# Editing a minibinder against a hemerythrin-like protein

The target is a hemerythrin-like domain-containing protein from the Rhizobium/Agrobacterium group, or possibly one domain of it.

Target sequence: MNIFDLLNDSARPKAPAIPGATPADRIAGKRLALIHKMHLEAIDETKAVMEKVEAGQAGSDQLADKIASLEMMSNYAKFGNLCGRECEYLNYHHTAEDRQIFPILHQNGSDGLKRVIERLGEEHVVIHELLVELAEDAAAIRTQPEPETFSQARETFVLLDQVVRSHFGYEQTELEEALGYYNAL

Starting binder sequence: SDLEDLKRRFDPDNITQDDLPELQREFFEFFREQDRRGEDDPELIRRFLRFIFDMIEKYFEQRDERNR

A model of the two together, with the target as the first chain:
């Protein structure tokens, strides 16, 4: 599985509806969506800093006064800090799912749900590899806050943003009732 | 216990924007500690997750109420 498979929803397995699931069982699925919203708001904060840096690059004279240059370096470092923080948080979010939530669903769920859980676990492996790369890029930009290190971190971050949103959407859709029904969350 | 101490640090009726980074930090530190011990306690993990998710849910509910 490569990173771009996470943007292709058509190849993802689907879980059948759970016989006997109630509207109350979907309340736990909404809690998962709120956790994901917290992560996406943090990603949106990071993206806002990225856009501020991009706007400063476009509007500034590259031979510009020293103050503008120092502000740009400060914004590069801020972007690196936010990326590094997000890598840690997303990694442990997926760790909690892999250790506690997914085993319960895999052990108790239908064959279709087991395939969804296995696919989500595979997606976590791929996302983890991207988080390792972004953490390295973030460290580089914090050490050398320059256009080249920013550009590398930005490319990795933009891919992470797309992939995490697709992954969260798939997970929320397929686990909507299962989390509550199996008391996994 | 650490979980009971954590519960005392948050007011479930007033989870603010300043509390959210602290909840994220506690989430991170909890799993770092589980890694360090090398043993998982499934019941403790379940109770911790329920607490963190409850607080995050209350934050969004209270934020949505303030924004009405």
């Amino acid at each position: 599985m490569n990173i771009f498979d996470l943007l292709n929803d058509s190849a993802r397995p689907k879980a059948p509806a759970i016989p006997g699931a109630t509207p109350a069982d979907r309340i736990a699925g909404k809690r998962l969506a709120l956790i994901h919203k917290m992560h996406l708001e943090a990603i949106d904060e990071t993206k806002a800093v990225m856009e501020k840096v991009e706007a400063g690059q476009a509007g500034s004279d590259q031979l510009a006064d020293k103050i503008a240059s120092l502000e740009m370096m400060s914004n590069y470092a801020k972007f690196g800090n936010l990326c590094g923080r997000e890598c840690e948080y997303l990694n442990y979010h997926h760790t909690a799912e892999d250790r506690q939530i997914f085993p319960i669903l895999h052990q108790n769920g239908s064959d279709g749900l087991k395939r969804v859980i296995e696919r989500l676990g595979e997606e976590h492996v791929v996302i983890h590899e991207l988080l390792v790369e972004l953490a390295e890029d973030a460290a580089a930009i914090r050490t050398q806050p320059e256009p080249e290190t920013f550009s590398q971190a930005r490319e990795t971050f933009v891919l992470l943003d797309q992939v995490v949103r697709s992954h969260f959407g798939y997970e929320q859709t397929e686990l909507e009732e299962a989390l509550g029904y199996y008391n996994a969350l | 216990s650490d979980l009971e101490d954590l519960k005392r640090r948050f007011d479930p009726d007033n989870i603010t924007q300043d509390d959210l980074p602290e909840l994220q930090r506690e989430f991170f530190e909890f799993f770092r500690e589980q890694d360090r011990r090398g043993e998982d306690d499934p019941e403790l993990i379940r109770r911790f997750l329920r607490f963190i998710f409850d607080m995050i849910e209350k934050y969004f509910e209270q934020r949505d109420e303030r924004n009405r």

Every structure and outcome below is a computed prediction, not a laboratory measurement.

## Trial 1

What does L49F, in the binder's third helix, do to the starting design?

Predicted binding is essentially unchanged. The edit trades a branched aliphatic side chain for a larger aromatic one, but neither version has a reliable placement on the target, so there are no contacts to compare. The starting sequence remains the working design.

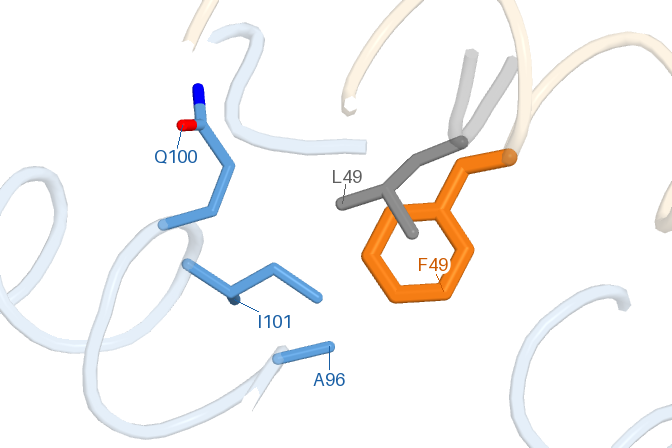
Binder edit L49F beside target A96, Q100 and I101, with the old side chain in gray, the new one in orange and the target's residues in blue. Here and below, any dashes link polar atoms that lie close in one sampled model; the description keeps to bonds found in a majority of the models.

## Trial 2

How does the binder respond to R63K, farther along the third helix?

The variant performs about the same in silico. Lysine keeps the positive charge of arginine while offering fewer hydrogen-bond donors. The binder's position on the target stays uncertain, and the edit is not kept.

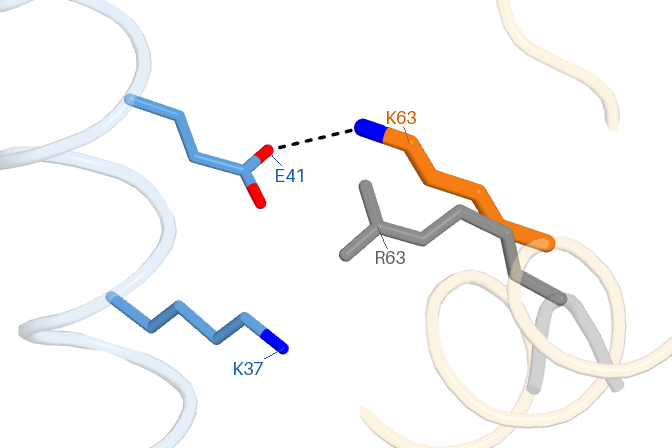
Binder edit R63K, shown with target K37 and E41.

## Trial 3

What happens with R63M at the same position?

This edit is expected to hurt, so R63 stays. Methionine is long and flexible but neutral. Since lysine is tolerated, a positive charge may be useful here, although neither design docks clearly enough for contacts to support that inference.

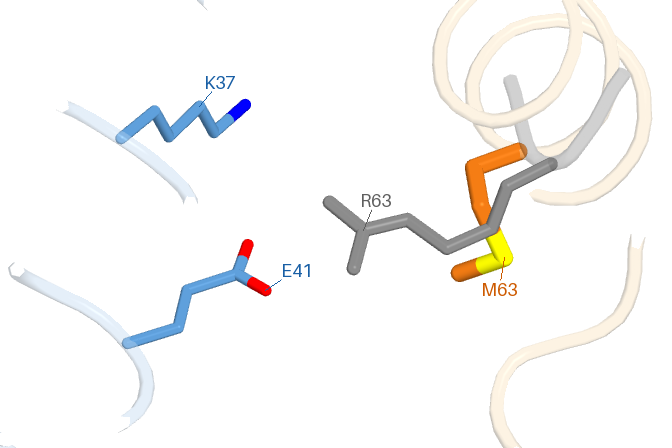
Binder edit R63M, shown with target K37 and E41.

## Trial 4

How does F28H, in the binder's second helix, compare with the working design?

It makes no real difference to predicted binding and is set aside. Histidine is smaller and more polar than phenylalanine, but it is still a flat ring. With either residue, the model leaves the binding arrangement unresolved.

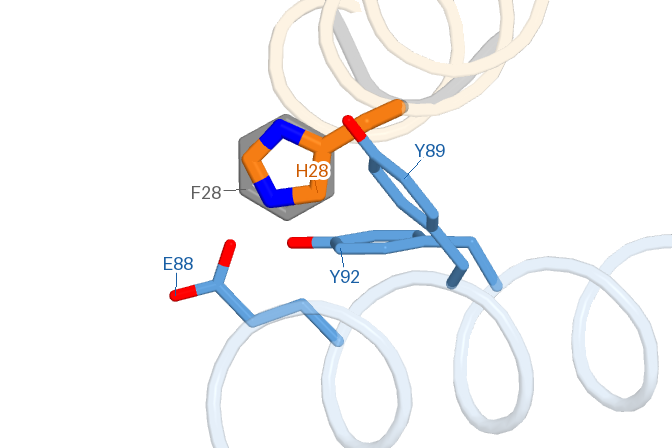
Binder edit F28H, shown with target E88, Y89 and Y92.

## Trial 5

What is the effect of Q24M, one turn earlier in the second helix?

The prediction stays roughly level. A polar amide gives way to a hydrophobic side chain of similar length, yet no dependable complex emerges in which to judge its packing. The working design keeps Q24.

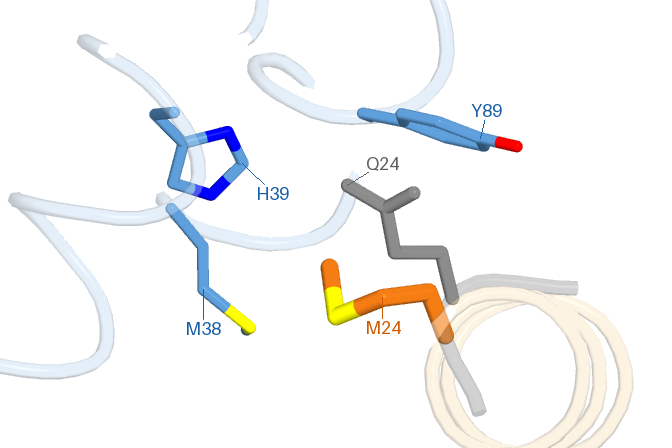
Binder edit Q24M, shown with target M38, H39 and Y89.

## Trial 6

How does Q24N fare?

Predicted binding is about the same, and the edit is dropped. Asparagine holds the same amide as glutamine on a shorter arm. The binder has no settled position before or after, so this tie says little about what residue 24 would need in a formed interface.

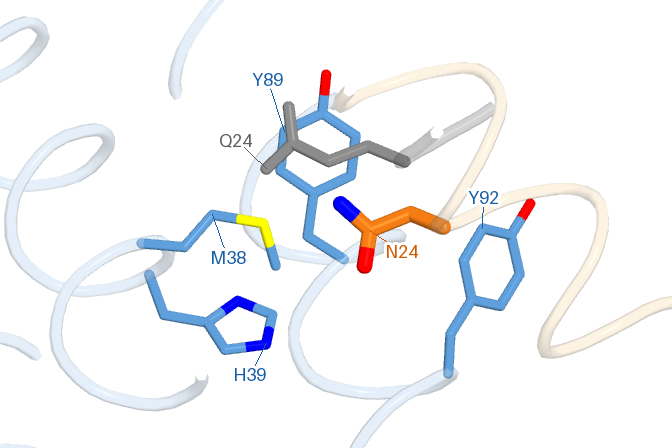
Binder edit Q24N, shown with target M38, H39, Y89 and Y92.

## Trial 7

What follows from F60W in the binder's third helix?

The variant underperforms in silico, and F60 is retained. Tryptophan brings a larger, two-ring side chain with a hydrogen-bond donor. Neither version is placed on the target with confidence, so contacts cannot explain the decline.

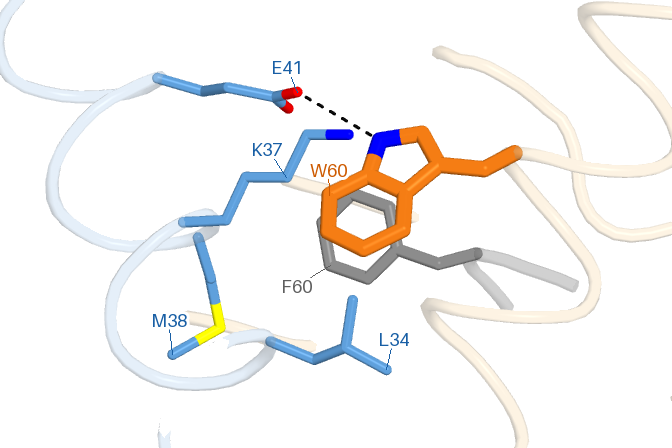
Binder edit F60W, shown with target L34, K37, M38 and E41.

## Trial 8

What does F28V do in the second helix?

Predicted binding is greatly improved. The binder now takes up a well-defined position, with its V28 nestled against target E88, Y89 and Y92.

Valine is compact and hydrophobic, which suits a spot beside two bulky tyrosines. A plausible reading is that a ring at position 28, whether phenylalanine or histidine, is too large to let the helix settle there. This remains an inference, because there is no trustworthy earlier complex in which to see a clash. F28V is carried forward into the working design.

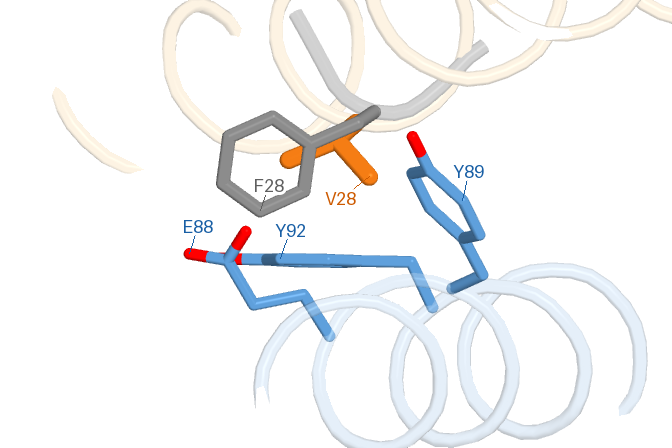
Binder edit F28V, shown with target E88, Y89 and Y92.

## Trial 9

With V28 in place, what does F60W do?

It underperforms the working design by a wide margin in silico. Binder F60 lies against target L34, K37 and M38, where its ring can cover two hydrophobic side chains and the hydrocarbon stem of a lysine. With W60, the model can no longer place the binder reliably.

Tryptophan may be too broad for this patch, an idea consistent with its earlier result. The edit is rejected.

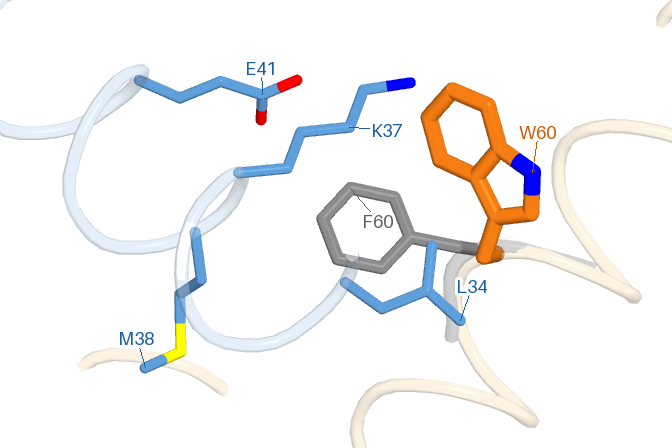
Binder edit F60W, with the variant laid onto the earlier design's pose beside target L34, K37, M38 and E41.

## Trial 10

How does F31K, in the second helix, affect the design?

Predicted binding is sharply reduced. Binder F31 rests on target Y92 and A96, an aromatic ring and a methyl group that together offer a largely nonpolar surface. With K31, the well-defined complex is lost.

The likely cost is twofold: the ring's packing disappears, and a charge that prefers water arrives in a hydrophobic spot. F31 stays in the working design.

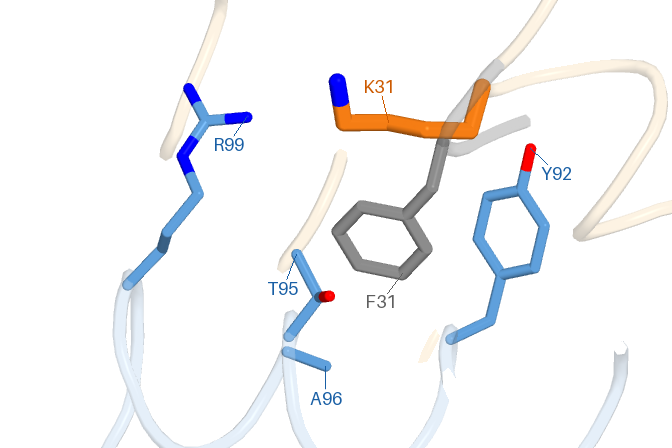
Binder edit F31K, shown with target Y92, T95, A96 and R99.

## Trial 11

What is the result of F60L?

The edit is expected to hurt badly. Where binder F60 spans target L34, K37 and M38, leucine reaches only L34. Binder Q24, on the neighbouring helix, also loses its contact with target M38.

Hydrophobic character alone seems insufficient at position 60. Leucine appears to cover too little of the patch, while tryptophan may overfill it. The working design keeps its phenylalanine.

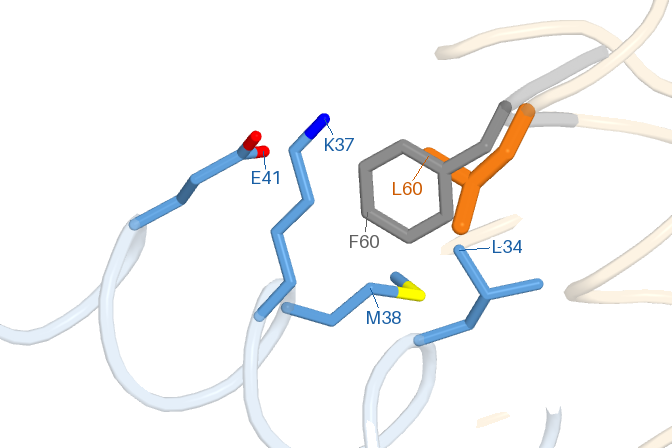
Binder edit F60L, shown with target L34, K37, M38 and E41.

## Trial 12

How does F53Y, in the third helix, change the prediction?

This variant far outperforms the working design in silico. Binder residue 53 sits against target I35 and L185 both before and after, so the ring keeps its hydrophobic partners. Elsewhere, binder R32 stops leaning on target Y92.

These contacts do not account for so large a gain. Tyrosine's hydroxyl might suit a partly exposed edge of the site, but no new hydrogen bond appears for it. F53Y joins F28V in the working design.

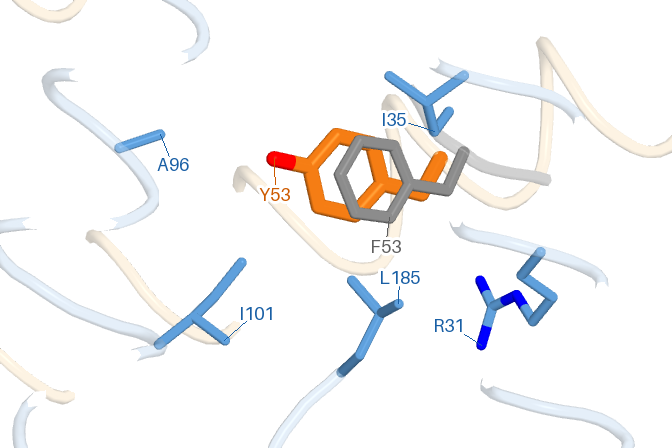
Binder edit F53Y, shown with target R31, I35, A96, I101 and L185.

## Trial 13

What comes of L20S, in the binder's second helix?

Predicted binding is reduced, and the edit is not adopted. Binder L20 only grazes target M38, and S20 does the same, while binder R32 regains its contact with target Y92.

The interface contacts offer no clear cause. Serine is less hydrophobic than leucine and less inclined to form a helix, so the cost may lie within the binder's own fold.

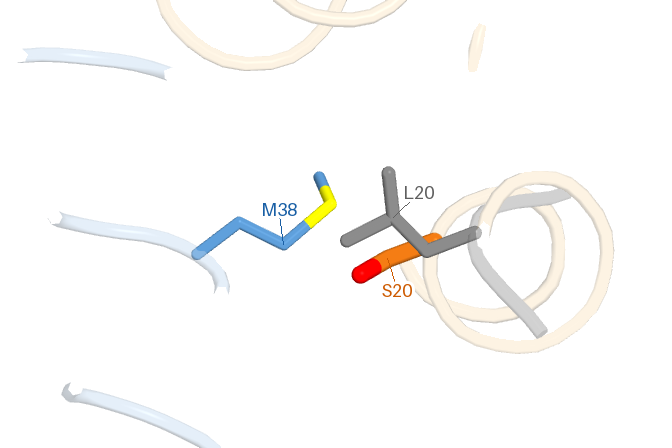
Binder edit L20S, shown with target M38.

## Trial 14

How does F60M compare with the working design?

It underperforms heavily in silico. Binder M60 keeps the contacts with target L34 and K37 but loses the one that F60 makes with M38. Binder L20 moves closer onto target M38 and binder R32 onto target Y92, yet these additions do not make up the difference.

A slender, flexible chain probably cannot replace the flat face of a ring. Together with the leucine and tryptophan results, this suggests that the patch selects for phenylalanine's size and shape. F60 is retained.

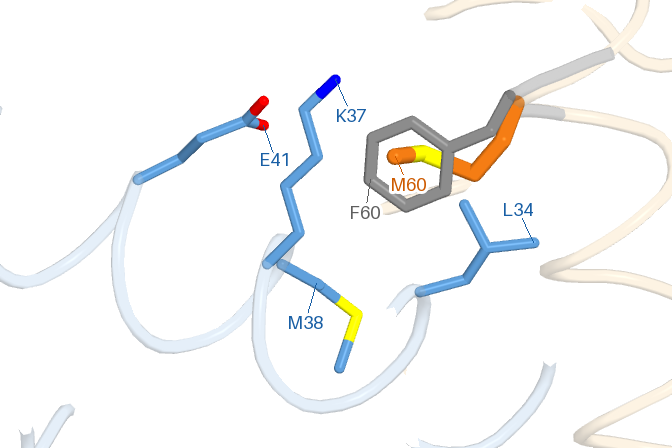
Binder edit F60M, shown with target L34, K37, M38 and E41.

## Trial 15

What does E57D do in the third helix?

The model predicts a large drop in binding. Binder E57 forms a salt bridge with target R31 and also lies along target R31 and L34. D57 preserves the salt bridge but gives up both packing contacts.

The charge is the same, so the missing methylene group is the likely cause. Glutamate seems long enough to pair with the arginine while also covering nearby nonpolar surface. E57 stays.

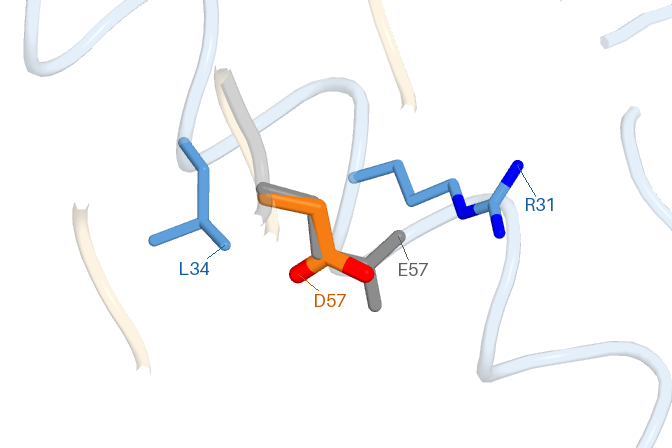
Binder edit E57D, shown with target R31 and L34.

## The overall best design

The best design carries F28V and F53Y. It far outperforms the starting sequence in silico, and its interface is predicted with confidence.

Final binder sequence: SDLEDLKRRFDPDNITQDDLPELQREFVEFFREQDRRGEDDPELIRRFLRFIYDMIEKYFEQRDERNR

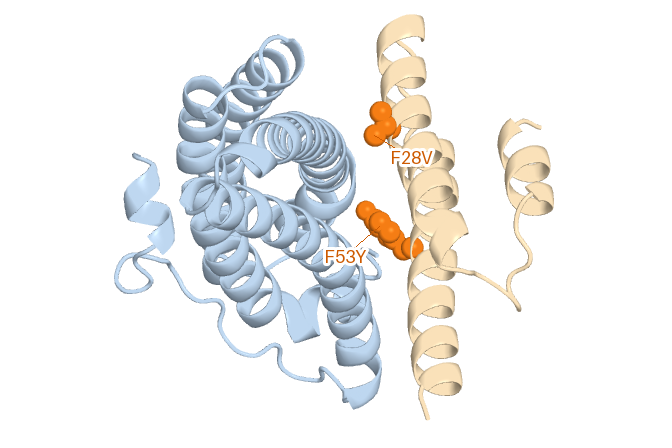
The whole final complex, with the target in pale blue, the binder in pale orange and the side chains that differ from the start as orange spheres.

## What this target wants from a binder

The predictions favor two binder helices laid across a mostly helical site, with hydrophobic packing flanked by charge pairs.

On the binder's second helix, they favor a small hydrophobic residue at 28, where valine meets target E88, Y89 and Y92. Phenylalanine at 31 covers target Y92 and A96. Binder F27 adds contact with target Y92, H93 and A96, and binder Q24 with target M38 and Y89, though neither is tested in the formed interface.

On the third helix, they favor tyrosine at 53 against target I35 and L185, glutamate at 57 along target R31 and L34, and phenylalanine at 60 across target L34, K37 and M38. Binder I45, L49 and I56 extend the packing to target Q100, A96, I35 and M38.

In the modelled complex, binder R32, D35 and D54 form salt bridges with target E88, R99 and R31, respectively, and binder R46 and R50 hydrogen-bond to target N183. No edit tests these pairings. Binder R63 pairs with target E41 despite lying near the positive target K37, which fits the tentative preference for a positive charge at 63.

The predictions argue against phenylalanine or histidine at binder position 28, lysine at 31, aspartate at 57, and tryptophan, leucine or methionine at 60. Serine at 20 and methionine at 63 carry smaller predicted costs. At 57 and 60 especially, the predictions favor matching a side chain's length and shape as well as its charge or hydrophobicity.